# Mutating a minibinder against riboflavin kinase

A leucine on a strand of the target, riboflavin kinase from the Patescibacteria group, offered both its side chain and its backbone to a 66-residue helical minibinder. All structures and binding effects described here were computed, and none was tested experimentally.

Target sequence: MQKCYRGVVIRGESTGTKLGFPTANIALEDVNISGTYAGTVVVDDILYEAGIYANQRRNILETHILDFSGDLYGKTITVTLHEKIRNDEEFINKKILSKTIANDILRVREYFDKP

Starting binder: MSERKRRKLARQARRLLKSAERARESGADPEARPLLVELMKSTLEKVEDPEYRRKLEEQLELFERV

Computed backbone of the complex, before any changes:
Amino acid sequence: MQKCYRGVVIRGESTGTKLGFPTANIALEDVNISGTYAGTVVVDDILYEAGIYANQRRNILETHILDFSGDLYGKTITVTLHEKIRNDEEFINKKILSKTIANDILRVREYFDKP
Amino acid sequence: MSERKRRKLARQARRLLKSAERARESGADPEARPLLVELMKSTLEKVEDPEYRRKLEEQLELFERV
Repeated sequence: MQKCYRGVVIRGESTGTKLGFPTANIALEDVNISGTYAGTVVVDDILYEAGIYANQRRNILETHILDFSGDLYGKTITVTLHEKIRNDEEFINKKILSKTIANDILRVREYFDKP
Repeated sequence: MSERKRRKLARQARRLLKSAERARESGADPEARPLLVELMKSTLEKVEDPEYRRKLEEQLELFERV
């Protein structure tokens, strides 16, 4: 079943934001999901494409909305997971993590570019 | 309507159609399904491309049957 999560965007930085991939984050109470997904975000009645990371260490769902700029703090968003693109991995340095996130974003774009 | 708005509506329709197909195949969360239906209806009222209009109408009909 396609998983859907709703919440208010919380203030604070994520690892992705520090690496140049800003995220809109919501609390994640579902302990049964992990990894990185291609999916969508609905905010203000507009659907956007997104890369979504289930951060179980911080109990947040980190969403990077493609081709979007702006501050969504305090807004309610609905996140829908479409396809898992990567399992969790441990990274020994920021360079490898940054390349992995960049590749994740490319795979999200590929998912939405499929016929 | 401006070309920029037309392109954004076309992208919105395409994303909604993909999301609708996935929801029908794997089952959408019961709380998320009405939102998807509402967005498809709102987009259908605005989008001009006849192919997207037809596809949105088809998806809405399928959601009503299931």

Initially, binder helix 1 reached that leucine, Leu47, through Gln12 and Arg15, and target Tyr111 through Lys18 and Arg22. The following loop met the target's N-terminus, while Leu35 and Leu39 of helix 2 lay against target Val42. Each variant was made from, and compared with, the incumbent, meaning the best binder so far.

## p.Arg15Tyr

Tyrosine at this helix 1 position underperformed in silico. Arg15 had rested against target Leu47 and formed a salt bridge with target Glu49. Losing the positive charge may have mattered, but the variant could not be placed reliably.

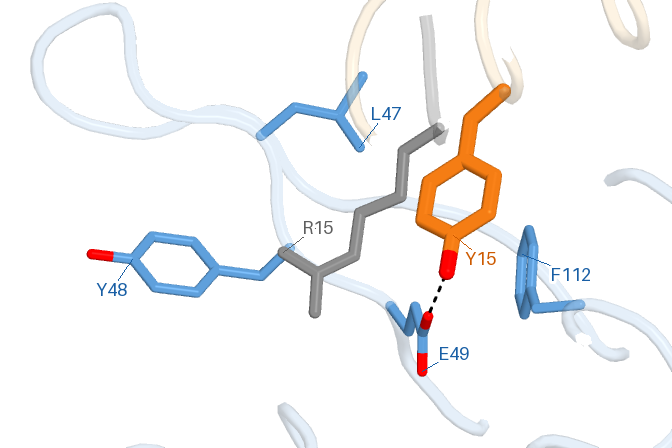
Binder p.Arg15Tyr, with the old side chain gray, the new one orange, and target Leu47, Tyr48, Glu49 and Phe112 blue. These views use one predicted model apiece and draw its polar contacts as dashes; the text follows the consensus of the predictions, so the two can differ.

## p.Ser42Asn

This helix 2 mutation outperformed the starting design by a wide margin in silico and was kept. Neither side chain touched the target consistently. Elsewhere, binder Arg22 gained contact with target His82, and binder Asp29 formed a backbone hydrogen bond with target Gln2. The benefit was presumably indirect, by a route the contacts did not reveal.

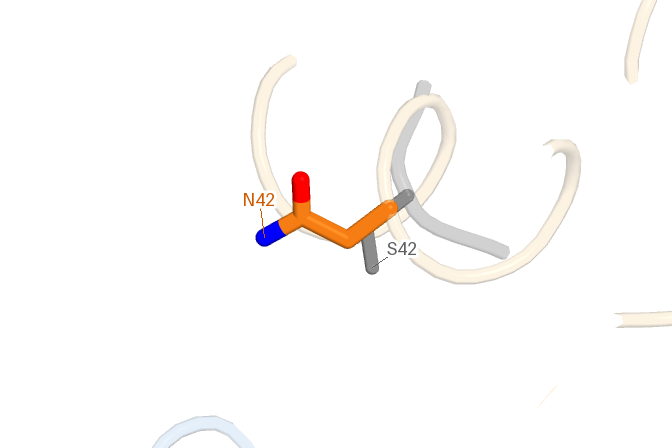
Binder p.Ser42Asn, with no target residue near enough to draw.

## p.Ser19Tyr and p.Glu31Trp

Together, these mutations underperformed badly in silico. Ser19 in helix 1 had grazed target Thr40, Leu47 and His82, and Glu31 in helix 2 had brushed target Cys4. No dependable binding mode emerged. The aromatic rings may have been too bulky, though neither was tested alone.

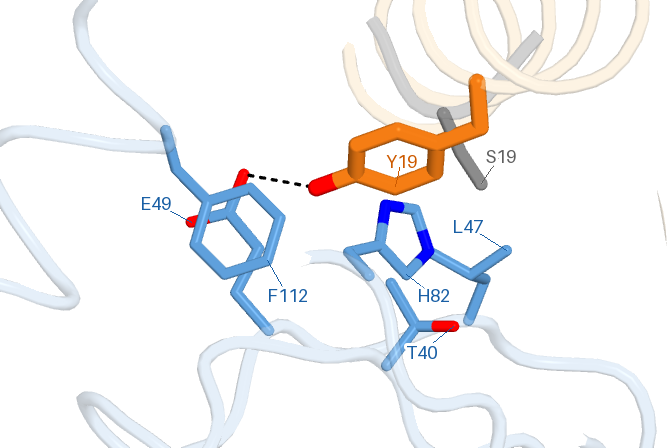
Binder p.Ser19Tyr with target Thr40, Leu47, Glu49, His82 and Phe112.

## p.Ala28Val

The valine variant underperformed in silico. Both side chains at this loop position only skimmed target Met1 and Gln2, so the contacts left the loss unexplained. A beta-branched residue may have suited the loop's shape less well.

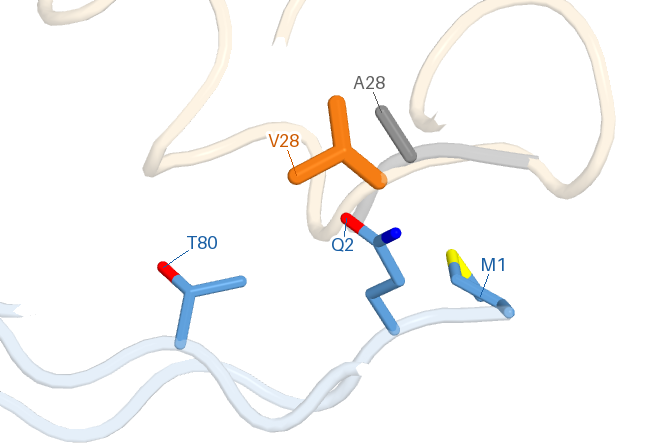
Binder p.Ala28Val near target Met1, Gln2 and Thr80.

## p.Lys18Phe and p.Leu36Trp

In silico, this pair greatly underperformed the incumbent. Lys18 in helix 1 had leaned on target Phe112 and hydrogen-bonded to the backbone of target Lys114, while Leu36 in helix 2 scarcely reached target Leu47. The variant's placement was uncertain. Phenylalanine's side chain cannot donate that bond, but crowding by tryptophan could also have contributed.

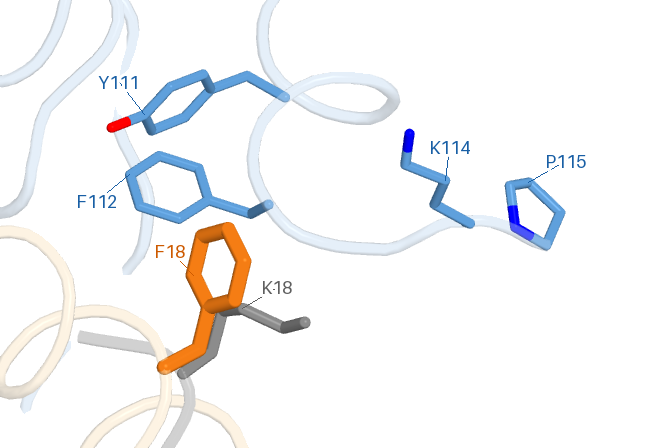
Binder p.Lys18Phe with target Tyr111, Phe112, Lys114 and Pro115.

## p.Ala10Lys and p.Ser26Asp

These helix 1 mutations outperformed the incumbent in silico, and both were carried forward. Position 10 had no lasting target contact before or after. Ser26 had hardly met target Met1 and Gln2, whereas Asp26 formed a backbone hydrogen bond with Met1 and settled against Gln2. Binder Arg22 also gained a hydrogen bond to target Tyr111. A better-seated helix end was a plausible reason, but neither mutation was isolated.

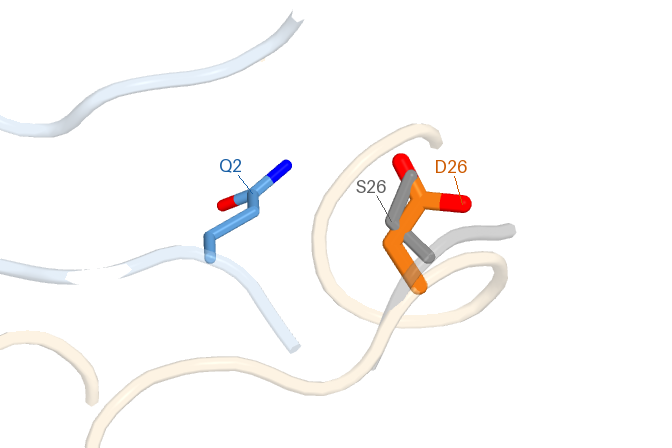
Binder p.Ser26Asp beside target Gln2.

## p.Arg15Leu and p.Leu35Gln

This combination underperformed in silico. Leu15 kept contact with target Leu47 and Tyr48 and reached Phe112, but gave up arginine's contact with Glu49 and its hydrogen bond to the Leu47 backbone. In helix 2, Gln35 stayed against target Val42 and replaced packing against Thr78 with a hydrogen bond.

Binder Arg11 picked up a salt bridge to target Glu49, and binder Lys18 took over packing and backbone bonding at target Tyr111 from binder Arg22. Binder Gln12 lost contact with target Ile46. The gains apparently did not cover the losses.

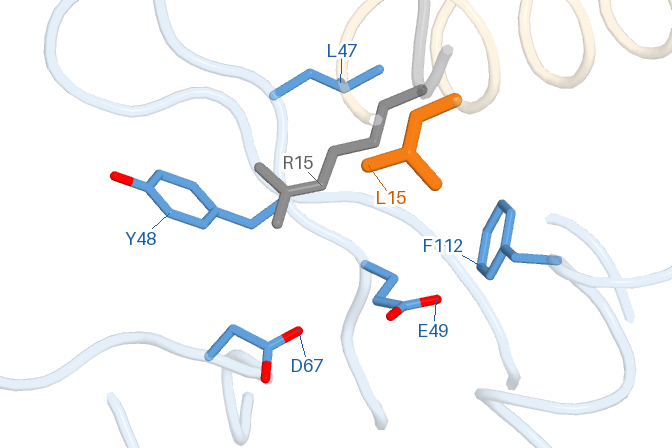
Binder p.Arg15Leu with target Leu47, Tyr48, Glu49, Asp67 and Phe112.

## p.Lys18Met and p.Gly27Ala

The double mutant underperformed severely in silico. Lys18 had bonded to the backbone of target Lys114, and loop residue Gly27 had paired its backbone with target Gln2. No trustworthy complex was obtained. Methionine lacks lysine's amino group and alanine restricts backbone angles open to glycine, so either could have been responsible.

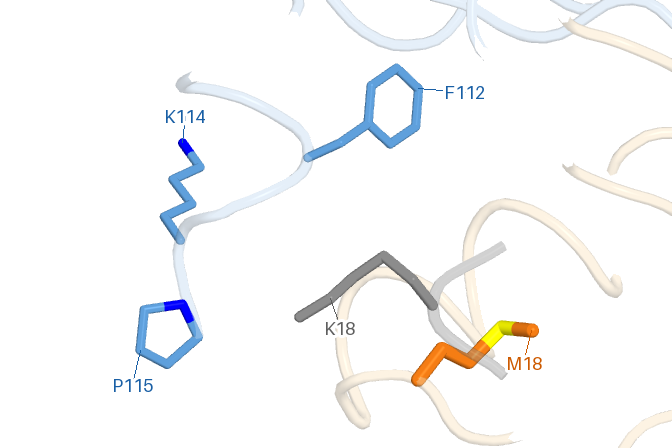
Binder p.Lys18Met, overlaid on the earlier design's pose, with target Phe112, Lys114 and Pro115.

## p.Ala23Thr and p.Asp29Trp

With these mutations, the binder underperformed in silico. Position 23 in helix 1 shifted its faint contact from target Gln2 to His82. In the loop, Trp29 lay against target Lys3, abandoning aspartate's backbone bond to Gln2 and contact with Cys4. Helix 1 contacts also rearranged: binder Arg22 lost a hydrogen bond to target Tyr111 and sat near target Lys114, a potentially repulsive pairing.

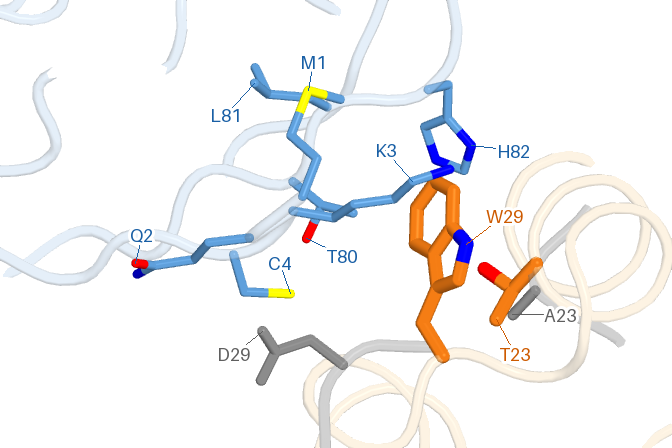
Binder p.Asp29Trp and p.Ala23Thr with target residues including Gln2, Lys3, Cys4 and His82.

## p.Asp29Glu

Glutamate here underperformed heavily in silico. It preserved the backbone bond to target Gln2, touched Met1 and formed a salt bridge with Lys3, but lost contact with Cys4. Binder Arg22 again lost a hydrogen bond to target Tyr111. As with tryptophan, a larger side chain seemed to favor target Lys3 at the expense of a better fit.

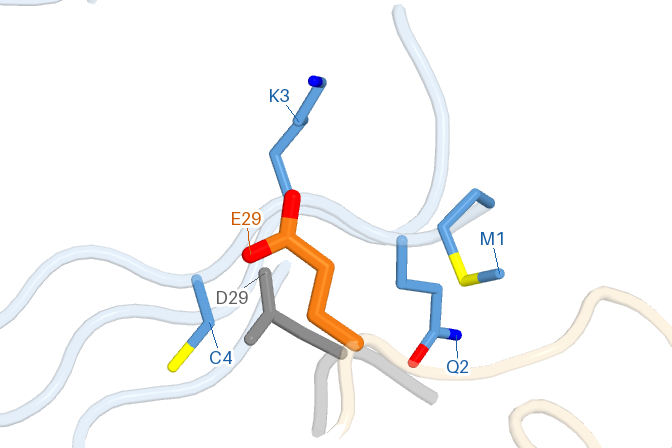
Binder p.Asp29Glu with target Met1, Gln2, Lys3 and Cys4.

## p.Leu16Val and p.Ala32Val

The variant carrying both valines outperformed the incumbent in silico and replaced it. In helix 1, shortening residue 16 left only marginal contact with target Leu47. In helix 2, Val32 kept alanine's contact with target Cys4 while offering more nonpolar surface.

Binder Asp29 gained contact with target Lys3 and a hydrogen bond to the Cys4 backbone. Binder Leu39 reached target Leu47, although binder Arg15 lost its bond to that residue's backbone. The two size changes may jointly have let the helices settle better.

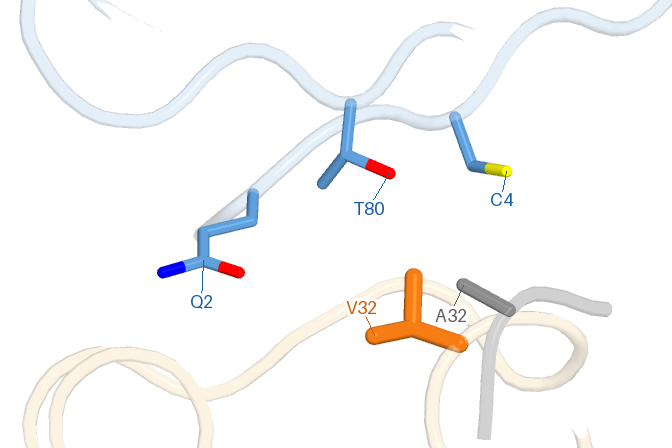
Binder p.Ala32Val with target Gln2, Cys4 and Thr80.

## p.Ser19Asp

Aspartate at position 19 underperformed sharply in silico. Serine had made only glancing contact with target Thr40, Leu47 and His82, and the variant had no reliable docked arrangement. Partly burying a carboxylate beside a leucine could be costly. Along with the earlier tyrosine pair, this suggested a preference for a small, neutral residue.

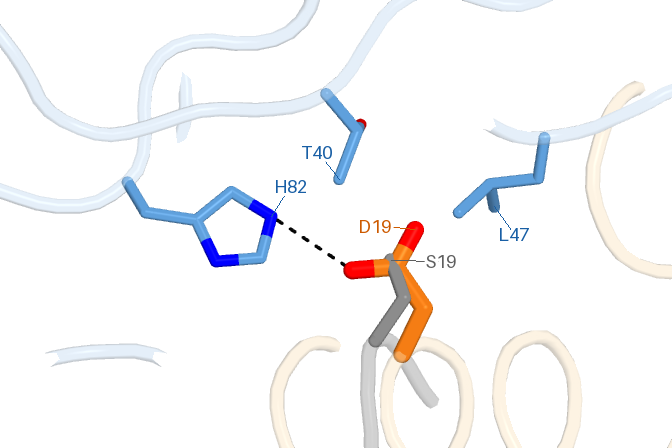
Binder p.Ser19Asp facing target Thr40, Leu47 and His82.

## p.Gln12Phe and p.Val32Tyr

These aromatic mutations underperformed by a large margin in silico. Gln12 in helix 1 had rested on target Ile46 and hydrogen-bonded to the Leu47 backbone, while Val32 had covered target Cys4. The new contacts could not be assigned with confidence. Phenylalanine lacks glutamine's amide, and tyrosine may have overfilled its space.

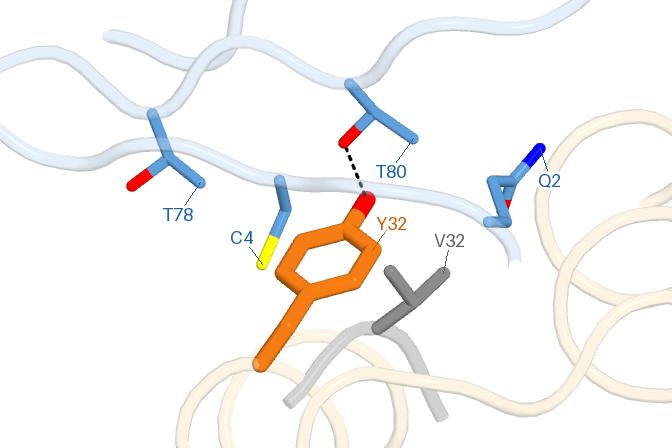
Binder p.Val32Tyr with target Gln2, Cys4, Thr78 and Thr80.

## p.Gln12Arg

In silico, arginine greatly underperformed glutamine. No convincing complex was left to compare with glutamine's hold on target Ile46 and Leu47. Arginine donates hydrogen bonds, but its side chain is longer, charged and unable to accept them, so this strand probably suited a compact amide.

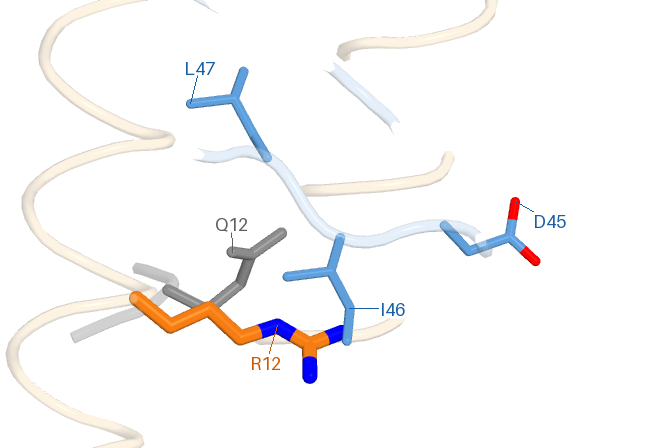
Binder p.Gln12Arg beside target Asp45, Ile46 and Leu47.

## p.Arg15Glu and p.Ala28Tyr

This variant underperformed drastically in silico. Arg15 had lain across target Leu47 and Glu49, and Ala28 had just reached target Met1 and Gln2. The resulting orientation was unclear. Repulsion from target Glu49 and added bulk in the loop were both plausible causes.

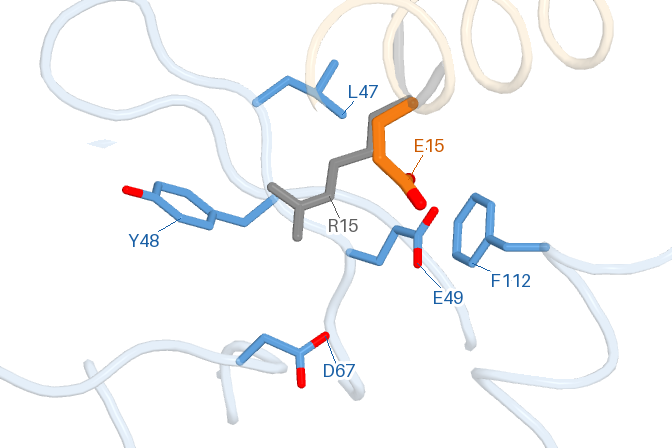
Binder p.Arg15Glu, overlaid on the earlier design's pose, with target residues including Leu47, Glu49 and Asp67.

## p.Leu35Gln and p.Thr43Val

These helix 2 mutations roughly matched the incumbent in silico and were not kept. Gln35 covered target Val42 and Thr78 as leucine had, while position 43 made no steady contact. A hydrogen bond to the target Leu47 backbone passed from binder Gln12 to Arg15. This tolerance hinted that p.Arg15Leu had caused the earlier loss alongside p.Leu35Gln, although the backgrounds differed.

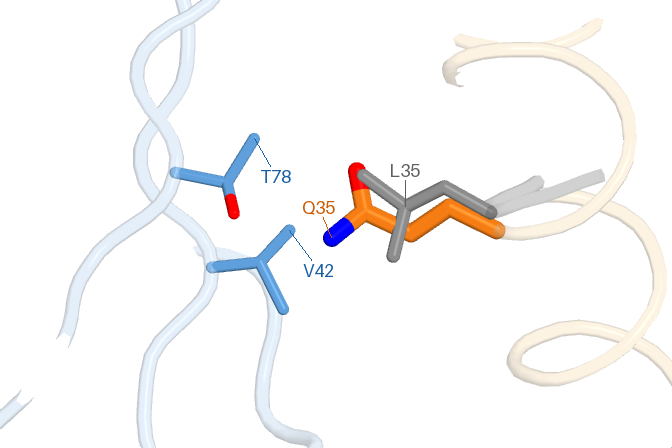
Binder p.Leu35Gln with target Val42 and Thr78.

## p.Thr43Val and p.Glu58Ala

The result in silico was about a tie, so the incumbent stayed. Neither position 43 nor position 58, in helix 3, engaged the target consistently before or after, which probably explained the tolerance.

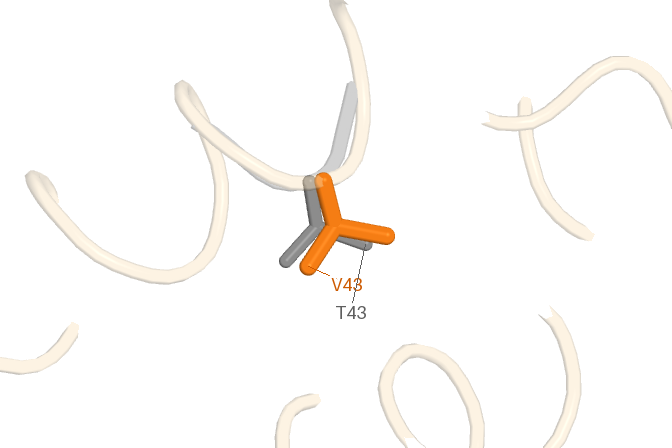
Binder p.Thr43Val, with no target residue within drawing range.

## p.Arg22Phe

Phenylalanine at this helix 1 position underperformed dramatically in silico. Arg22 had lain against target His82 and Tyr111, hydrogen-bonding to Gln2, to Tyr111 and to the backbones of Tyr111 and Lys114. Phe22 merely brushed target Gln2 and His82. Binder Val16 gained packing against target Leu47, apparently too little to replace that polar network.

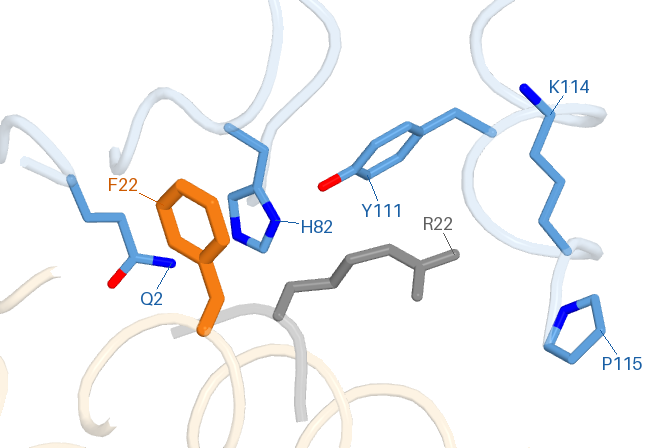
Binder p.Arg22Phe with target Gln2, His82, Tyr111, Lys114 and Pro115.

## p.Gly27Asn and p.Leu36Val

The pair strongly underperformed in silico. Asn27 lost glycine's backbone bond to target Gln2, and Val36 lost leucine's slight contact with target Leu47. Binder Arg22 shed hydrogen bonds to target Gln2 and the Tyr111 backbone, and binder Gln12 left target Ile46, although binder Arg15 and Lys18 gained contacts. A reshaped loop would fit both glycine replacements, but neither was tested alone.

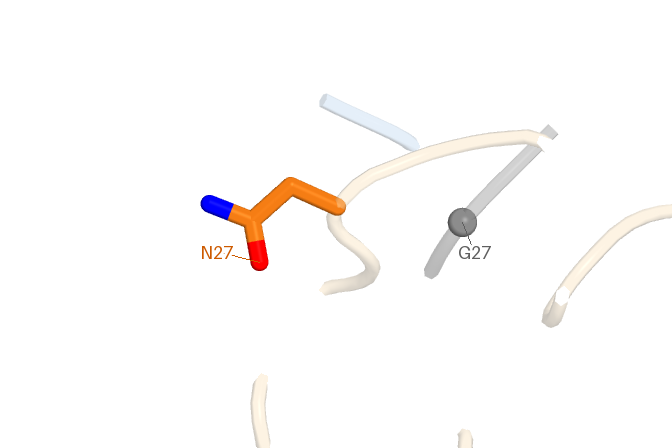
Binder p.Gly27Asn, with no target residue close enough to show.

## The resulting design and the target's preferences

The best design carried p.Ala10Lys, p.Leu16Val, p.Ser26Asp, p.Ala32Val and p.Ser42Asn. It far outperformed the start in silico, with a confidently predicted interface.

Final binder: MSERKRRKLKRQARRVLKSAERAREDGADPEVRPLLVELMKNTLEKVEDPEYRRKLEEQLELFERV

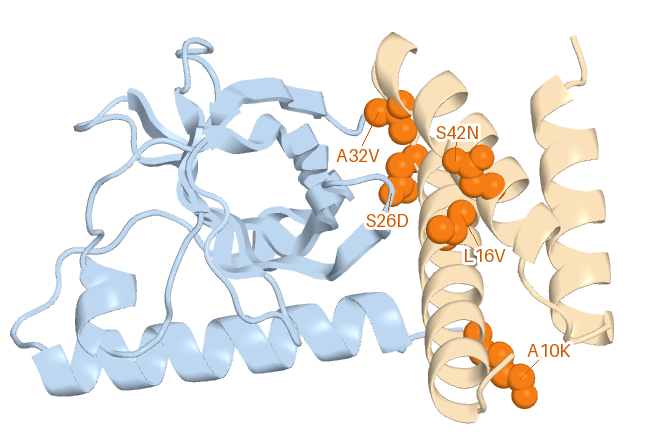
The final complex, with the target pale blue, the binder pale orange and side chains differing from the start as orange spheres.

On binder helix 1, the predictions favored polar side chains: glutamine at 12 for the target Leu47 backbone, lysine at 18 for the target Lys114 backbone, and arginine at 22 among target Gln2, His82, Tyr111 and Lys114. Arginine was also preferred at 15, beside target Glu49, which formed a salt bridge with binder Arg14 in the final model.

In the binder loop, they favored Gly27 and the short Asp29 against the target's N-terminus. On helix 2, Val32 covered target Cys4, while Leu35 and the never-mutated Leu39 covered target Val42, with glutamine tolerated at 35. Asparagine was favored at binder position 42 despite lacking steady contact.

The predictions argued against bulk or negative charge at binder position 19, larger residues at 28 or 29, and trading helix 1's hydrogen-bonding side chains for hydrophobic ones. Every variant that introduced an aromatic residue underperformed in silico.